# Side-chain replacements in a minibinder against a DUF3795 domain-containing protein

Target, a DUF3795 domain-containing protein: MTTEYPIKKYPTVACCGLDCGLCPMYYTKGPSKCPGCCGPNFINKHPSCSIITCCVKKSNFETCAECSEFPCSKINKWDKYDSFISHKVSLSNLEIIKEEGIEQFLTQQKRRIELLELMLEEFNEGRSKSFFCIATALLPIDDLEKGLKESKRQIKEEKIDAKDLKAKSKVLKDNLTKLANFKSIELKLKRK

Starting minibinder: NDFELTEEEEELFEKVLERIKDEFSENQLALARDWFKVYISSEDDDEDLDEEEAVDFFRDYPRR

Computed backbone of the complex, before any changes:
């Protein structure tokens, strides 16, 4: 199939359930920015994907949550190794969409995106974008808010300069890691 | 991706790019530096850079 993909209504969630709105390529400035799954100009911004062919081109679904075969072997196989974002929650995202509707999923994702954007704006020393993308995708929202709140308190108490992004980044990453460890959540991408 | 690659990272990028270039269109290859920057920044600071692991990642990237 060499034709353009139809533009999806909600590119921040992939056909396969990935959080494209929490992907470091989604937050890349300039021509390399990914528009999200089947977003505008997607064919020029992202390699091809067989799941999109099945989900959008063949079936005209927004996500695989609409498919009677869900969860099929293609979706189960997808979880072996991660891409630029964690694949760990892709199936549970589709389950939420199936059970509660895509609008409910997007409401909670919007909050994750807001928290990520704050982390990228105020806590990124230059090389932490992927870490914050992983954390906002994998941690419960309450823990993300706790981590931010505690980090801001600690920065104020220790009188860390607001411009010292390296120190601020370390504080937030340490606090998010502690919360993740308490929940046995690993904030790393699974690689071969 | 507002950081600069180190000399070691640039050397790795060039080796990886040469090995994957036939798998992507010219438009996609124009994005490869930013793809590589995201890849390298997602690794642990203490891990050694490995050419074969990076090549394997990008060869599988379309299905991830």
């Amino acid at each position: 199939m060499t034709t353009e993909y139809p533009i999806k209504k909600y590119p921040t969630v992939a056909c396969c359930g990935l959080d494209c709105g929490l992907c470091p390529m989604y937050y890349t400035k300039g021509p390399s920015k990914c528009p999200g799954c089947c977003g505008p100009n997607f064919i020029n911004k992202h390699p091809s994907c067989s799941i999109i062919t099945c989900c959008v081109k063949k079936s005209n679904f927004e996500t695989c949550a609409e498919c009677s075969e869900f969860p099929c072997s293609k979706i189960n196989k997808w979880d072996k190794y991660d891409s630029f974002i964690s694949h760990k929650v892709s199936l549970s995202n589709l389950e939420i969409i199936k059970e509660e509707g895509i609008e409910q999923f997007l409401t909670q994702q919007k909050r994750r995106i807001e928290l990520l954007e704050l982390m990228l704006e105020e806590f990124n020393e230059g090389r932490s974008k992927s870490f914050f993308c992983i954390a906002t995708a994998l941690l419960p929202i309450d823990d993300l808010e706790k981590g931010l709140k505690e980090s801001k308190r600690q920065i104020k108490e220790e009188k860390i300069d607001a411009k010292d992004l390296k120190a601020k980044s370390k504080v937030l990453k340490d606090n998010l890691t502690k919360l993740a460890n308490f929940k046995s959540i690993e904030l790393k991408l699974k690689r071969k | 991706n507002d950081f600069e690659l180190t000399e070691e990272e640039e050397e790795l990028f060039e080796k990886v790019l040469e090995r994957i270039k036939d798998e992507f269109s010219e438009n996609q290859l124009a994005l490869a530096r930013d793809w590589f920057k995201v890849y390298i920044s997602s690794e642990d600071d203490d891990e050694d850079l490995d050419e074969e692991e990076a090549v394997d990642f990008f060869r599988d990237y379309p299905r991830r």

All structures and outcomes were computed, and none was measured in an experiment.

## Phe3Tyr and Phe57Leu

In the starting binder, Phe3 rested against target Arg127, and Phe57, in the third helix, against target Ser83, Phe84 and Arg191. The variant carrying Phe3Tyr and Phe57Leu ranked lower than the start. Both new residues kept those partners, and Tyr3 added target Gly126, but binder Phe24 and Trp35 lost contact with target Pro47. The smaller leucine may have supported the surrounding packing less well.

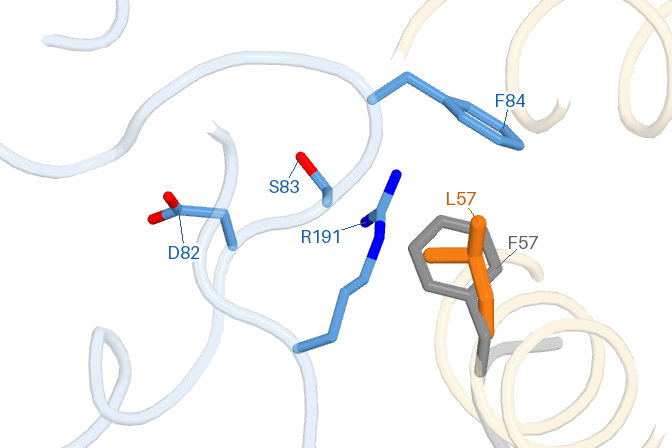
Phe57Leu beside target Ser83, Phe84 and Arg191, with the old side chain in gray, the new one in orange and target residues in blue. Throughout, dashed lines are the polar contacts of just the one model drawn; the text goes by what most predictions agree on, which may be fewer bonds.

## Gln28Leu and Pro62Val

Gln28, in the second helix, only grazed target Ile43, His46 and Pro47, while Pro62 lay against Pro47. With both replaced, the design was predicted to bind better and became the incumbent. Leu28 settled against target Asn44, Lys45 and His46, and binder Phe58 reached target Phe84, although Val62 and binder Phe24 drew away from Pro47. The added nonpolar packing at position 28 was the likelier benefit, but neither replacement was tested alone.

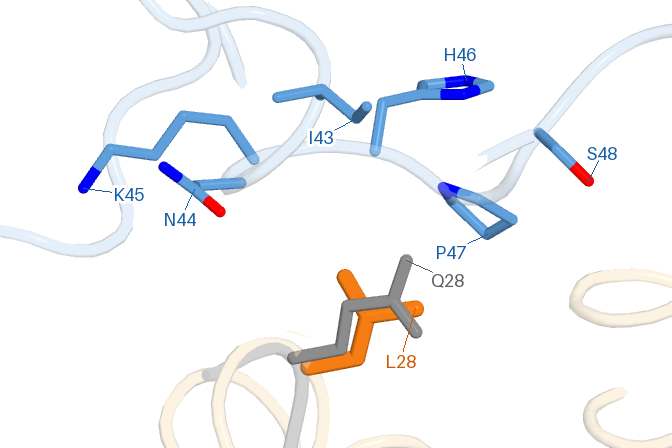
Gln28Leu beside the target stretch from Ile43 to Ser48.

## Tyr39Asp and Glu43Gln

Both original residues engaged target Arg191, Tyr39 by packing and Glu43 through a salt bridge. Replacing them gave a poorer predicted binder than the incumbent. Asp39 formed its own bridge to the arginine, while Gln43 held no lasting contact. Relocating the charge pair apparently did not make up for the lost packing.

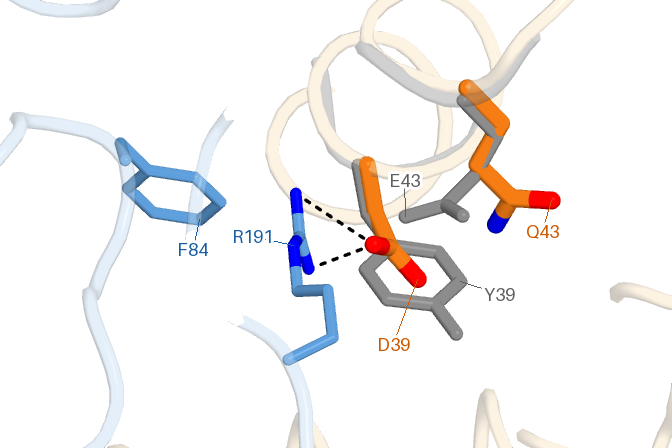
Tyr39Asp and Glu43Gln near target Phe84 and Arg191.

## Asn1His, Phe3Arg and Glu4Gly

In the binder's N-terminal loop, Asn1 hydrogen-bonded to target Thr28 and Lys129, Phe3 leaned on target Arg127, and the Glu4 backbone hydrogen-bonded to that arginine. This variant ranked far lower. His1 and Gly4 disengaged, and Arg3 placed a positive charge beside Arg127. Repulsion, lost hydrogen bonds and the flexibility of glycine could all have loosened the loop.

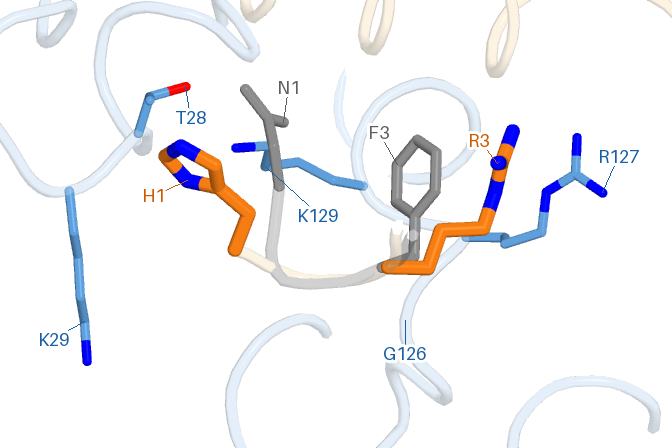
Phe3Arg and Asn1His near target Thr28, Arg127 and Lys129.

## Phe3Ser, Leu5Val and Val38Gly

Phe3 lay on target Arg127, which Leu5 merely brushed, and Val38 of the second helix sat against target Pro24, Met25 and Phe84. Predicted binding was much worse after these replacements. Ser3 kept its partner and gained a backbone hydrogen bond to target Gly126, and Val5 stayed marginal. Gly38 had almost no contact with the hydrophobic patch, making it the likeliest cause, especially as glycine also tends to destabilize helices.

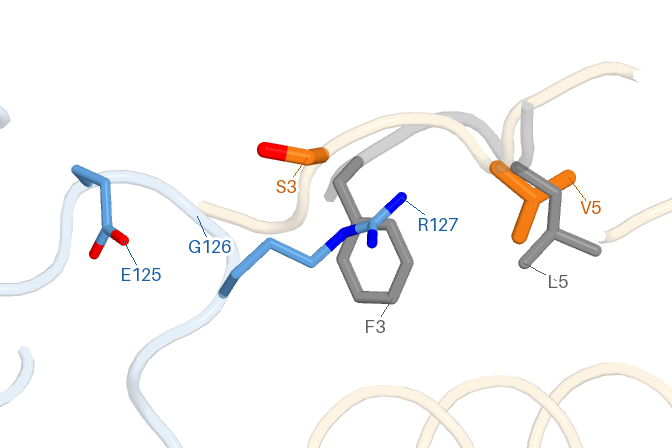
Phe3Ser and Leu5Val beside target Glu125, Gly126 and Arg127.

## Leu31His and Ser41Gly

Leu31, in the second helix, contacted target Ser32 and Lys45, whereas Ser41 scarcely reached target Arg127 and Ser130. The variant ranked about level with the incumbent, which was retained. His31 preserved the packing and added hydrogen bonds to Ser32 and the backbone of target Asn44, while Gly41 remained peripheral. Those bonds may have been offset by the cost of burying polar atoms or of placing glycine in the helix.

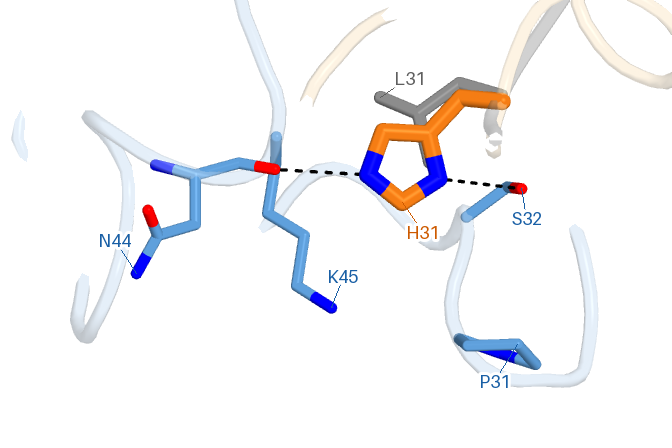
Leu31His among target Pro31, Ser32, Asn44 and Lys45.

## Phe3Glu, Leu5Arg and Ser42Asn

Phe3 and, faintly, Leu5 touched target Arg127, while Ser42 hydrogen-bonded to target Arg191. The result was a far poorer predicted binder. Glu3 formed a salt bridge with Arg127, Arg5 made little contact, and Asn42 traded Arg191 for target Ser130 and Leu189. Losing the serine's bond or bringing Arg5 near another positive charge may have outweighed the new interactions.

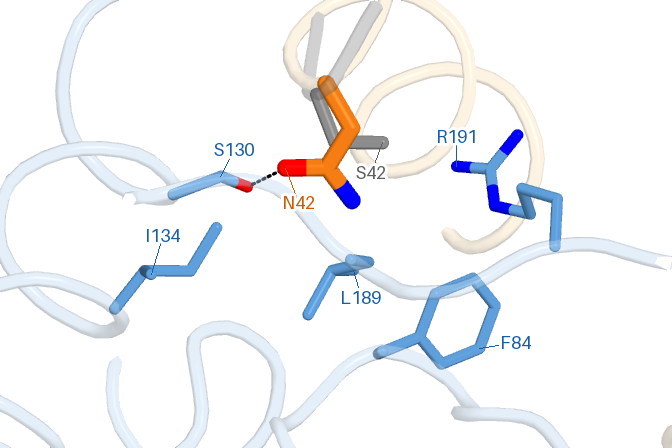
Ser42Asn near target Ser130, Leu189 and Arg191.

## Leu5Arg, Phe57Tyr and Arg64Trp

Leu5 lay at the fringe of target Arg127, Phe57 covered target Ser83, Phe84 and Arg191, and the C-terminal Arg64 hydrogen-bonded to target His87. Together, the replacements ranked much lower. Arg5 stayed marginal, Tyr57 added hydrogen bonds to the Ser83 and Phe84 backbone, and Trp64 lay against target Trp78 and His87. Binder Val38 and Phe58, however, lost target Met25 and Phe84, respectively, suggesting that the bulkier residues disturbed the hydrophobic fit.

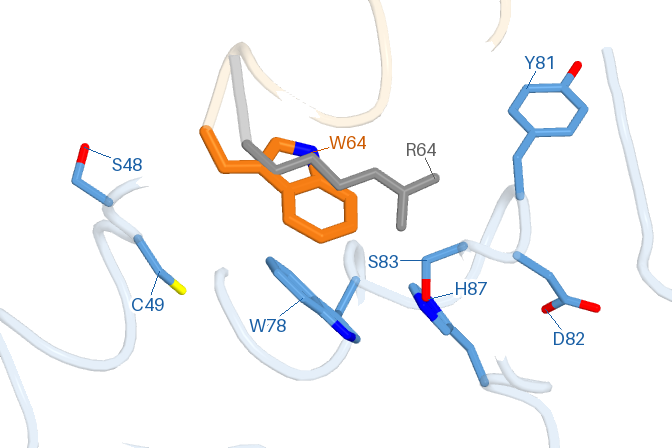
Arg64Trp near target Trp78, Asp82 and His87.

## Asn27Arg and Asp44Glu

Binder Asn27 hydrogen-bonded to target Asn44, and binder Asp44 formed a salt bridge with target Lys188. Predicted binding was essentially unchanged by the replacements, and the incumbent stayed. Arg27 kept the bond to Asn44 and also reached the backbone of target Ile43, while Glu44 lost the bridge. The gain and the loss may have cancelled.

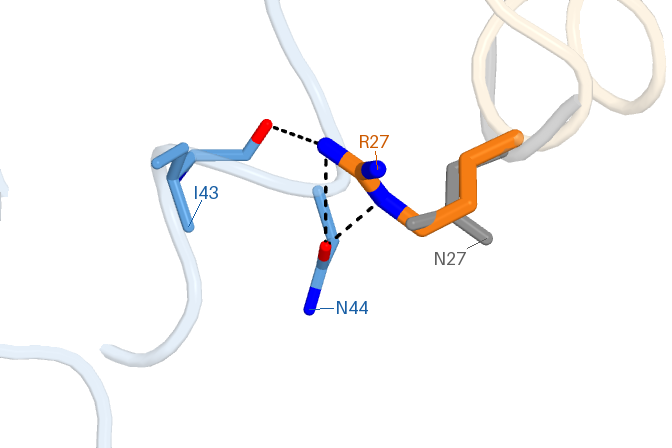
Asn27Arg beside target Ile43 and Asn44.

## Leu31Met, Val38His and Phe57Met

Leu31 contacted target Ser32 and Lys45, while Val38 and Phe57 shared target Phe84, with Val38 also touching Pro24 and Met25. This combination was predicted to bind far worse. Both methionines kept their predecessors' partners. His38 hydrogen-bonded to target Ser130 and the Phe84 backbone but left Met25, and binder Trp35 lost target Pro47. A larger, polar ring probably fitted the valine's site poorly, although the methionines may have contributed.

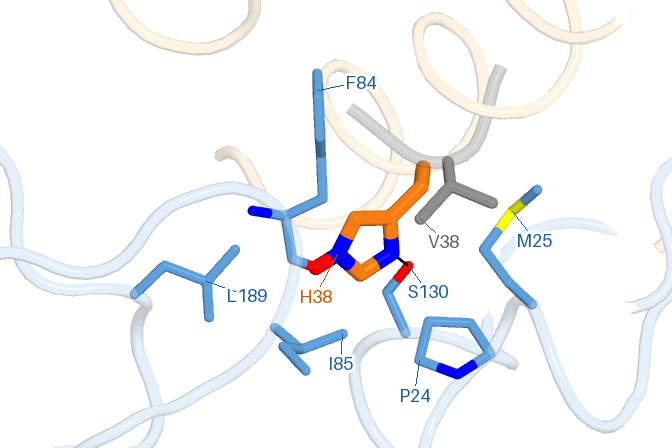
Val38His among target Pro24, Met25, Phe84 and Ser130.

## Leu31Tyr, Phe58Gln and Val62Asn

Leu31 lay against target Ser32 and Lys45, Phe58 against target Phe84, and Val62 just within reach of target Pro47. The variant fell far below the incumbent in rank. Tyr31 added packing and a hydrogen bond at target Pro31, but Gln58 left the interface, Asn62 stayed marginal, and binder Trp35 lost Pro47. Making the third helix more polar plausibly weakened the nonpolar cluster around Phe84.

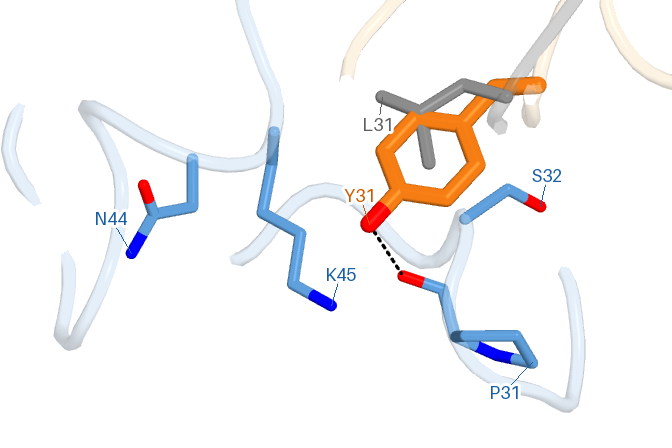
Leu31Tyr near target Pro31, Ser32 and Lys45.

## Asn27Ser, Trp35Asp and Tyr39Phe

Along the second helix, Asn27 hydrogen-bonded to target Asn44, Trp35 spanned target Met25, Pro47 and Phe84, and Tyr39 leaned on target Arg191. A much poorer predicted binder resulted. Ser27 lost its bond, Phe39 hardly reached the arginine, and Asp35 retained only Phe84. Exchanging a broad ring for a small charged group on a hydrophobic surface was probably the main cost.

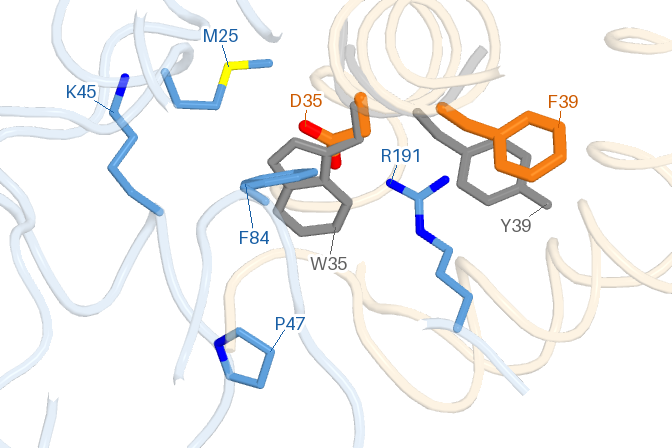
Trp35Asp and Tyr39Phe near target Met25, Pro47, Phe84 and Arg191.

## Tyr39Glu, Phe57Met and Arg64Lys

Tyr39 and Phe57 both lay against target Arg191, Phe57 also covered target Ser83 and Phe84, and Arg64 hydrogen-bonded to target His87. The design was predicted to bind much worse with these replacements. Glu39 formed a salt bridge with Arg191, but binder Ser42 and Glu43 lost their bonds to it, and Met57 and Lys64 nearly left the interface. The new bridge seemed to displace existing interactions while the third helix lost its hold.

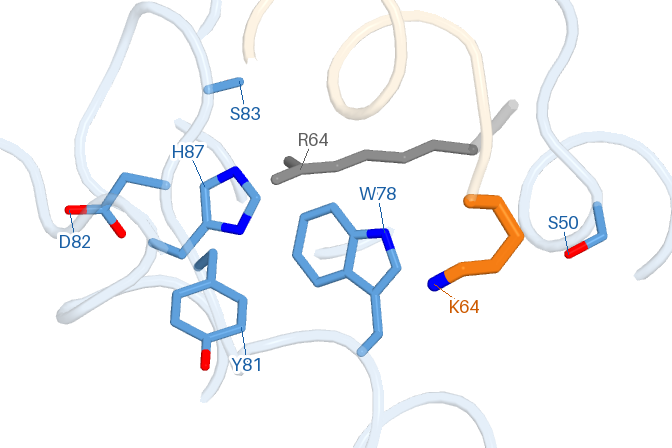
Arg64Lys near target Trp78, Asp82 and His87.

## Trp35Ile and Ser42Pro

Trp35 bridged target Met25, Pro47 and Phe84, and Ser42 hydrogen-bonded to target Arg191. The variant ranked lower. Ile35 reached only Phe84, Pro42 made only glancing contacts, and the salt bridge from binder Glu43 to Arg191 disappeared. Isoleucine was presumably too small to cover the tryptophan's site, and proline may have distorted the end of the helix.

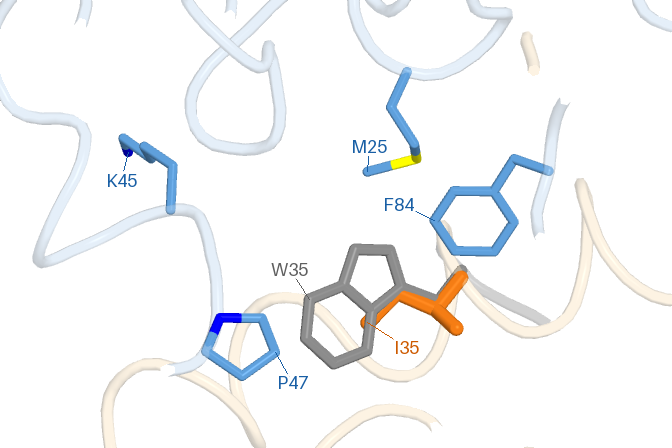
Trp35Ile near target Met25, Pro47 and Phe84.

## Leu31Ala and Val38Thr

Leu31 touched target Ser32 and Lys45, and Val38 nestled against target Pro24, Met25 and Phe84. Predicted binding worsened with this pair. Ala31 no longer reached Lys45, while Thr38 kept the valine's partners. Threonine resembles valine in shape but brings a hydroxyl into nonpolar surroundings, so either that polarity or the shortened residue 31 could have been responsible.

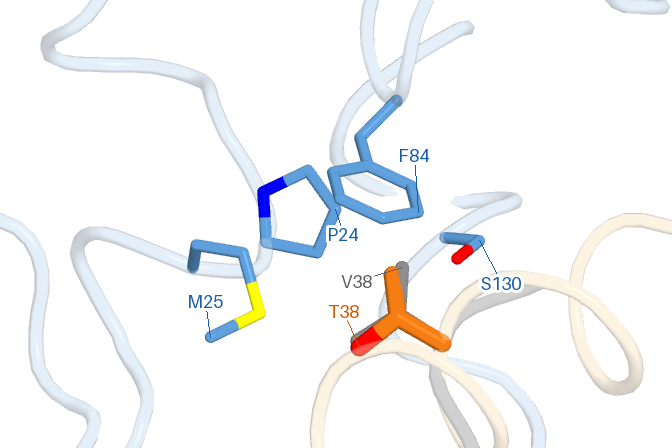
Val38Thr against target Pro24, Met25 and Phe84.

## Phe3Ala and Tyr39Lys

Phe3 rested on target Arg127 and Tyr39 on target Arg191. The variant ranked about the same as the incumbent and was not carried forward. Ala3 still touched Arg127 and gained a backbone hydrogen bond to target Gly126, while Lys39 made little contact. Binder Asp2 and Glu47 formed salt bridges with target Lys129 and Arg191, respectively, as binder Asn1 and Ser42 lost their bonds to those residues. Neither ring appeared essential, perhaps because neighbors could compensate.

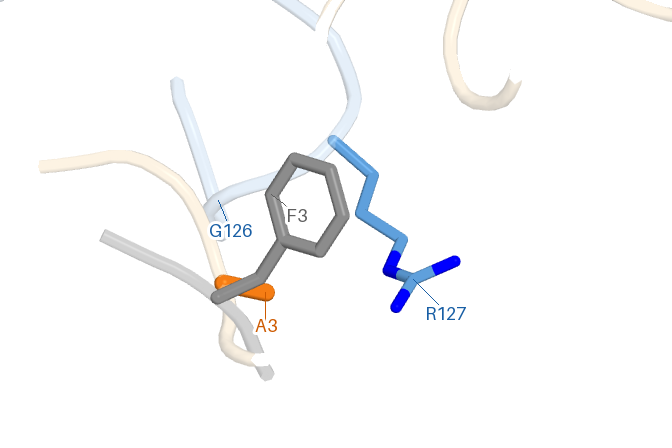
Phe3Ala beside target Gly126 and Arg127.

## Leu31His, Tyr39Leu and Glu43Tyr

Leu31 contacted target Ser32 and Lys45, while Tyr39 lay against target Arg191 and Glu43 formed a salt bridge with it. This variant ranked higher and became the incumbent. His31 again added hydrogen bonds to Ser32 and the backbone of target Asn44, whereas Leu39 and Tyr43 only skimmed Arg191. Binder Glu47 gained a salt bridge with target Lys188, and binder Tyr61 reached target His46. The histidine's bonds may have helped, but it had brought no net gain alongside Ser41Gly, so the contacts did not single out a cause.

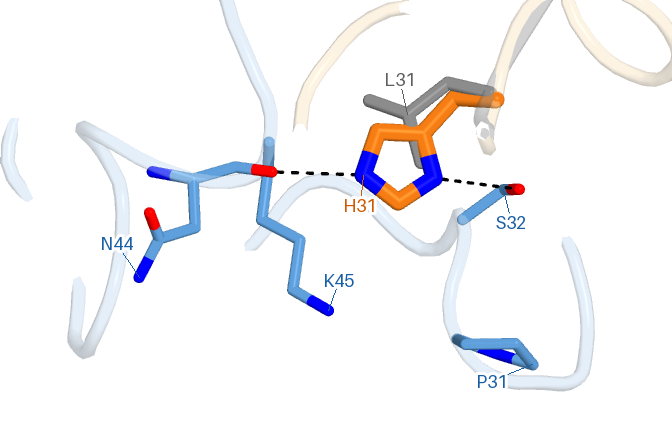
Leu31His near target Ser32, Asn44 and Lys45.

## The final design

The best design combined Gln28Leu and Pro62Val with Leu31His, Tyr39Leu and Glu43Tyr. It was predicted to bind better than the start, and its interface was modelled with confidence.

Final sequence: NDFELTEEEEELFEKVLERIKDEFSENLLAHARDWFKVLISSYDDDEDLDEEEAVDFFRDYVRR

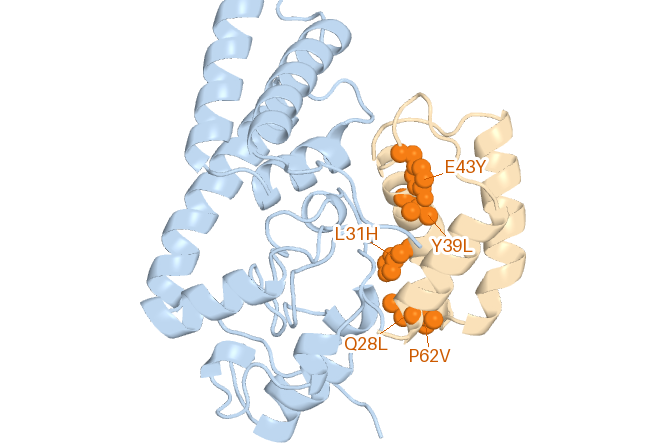
The final complex, with the target in pale blue, the binder in pale orange and side chains that differ from the start as orange spheres.

## What the predictions favored

Because replacements were always made in groups, the preferences at individual positions are inferences. The predictions most consistently favored close nonpolar packing on target Pro24, Met25, Pro47 and Phe84. This called for a broad aromatic residue at binder position 35, a compact hydrophobic one at 38 and phenylalanine at 57, with Tyr61 covering Pro47 and Phe84 alongside them. Every variant that replaced Trp35, Val38 or Phe57 ranked lower.

Beside that patch, the predictions favored leucine at binder position 28, against target Asn44 to His46. They accommodated histidine at 31, where it could both pack and hydrogen-bond. Binder Ser42 and Arg64 appeared worth keeping, since all variants replacing either ranked lower. In the final model, acidic binder residues at 9, 44, 47 and 60 paired with the target's basic Arg127, Lys188 and Lys192, while the original side chains at 3, 39 and 43 seemed dispensable in some combinations.

The predictions argued against shrinking the central hydrophobic residues or making them polar, and possibly against positive charge near target Arg127. New salt bridges and hydrogen bonds did not rescue variants that gave up the central packing.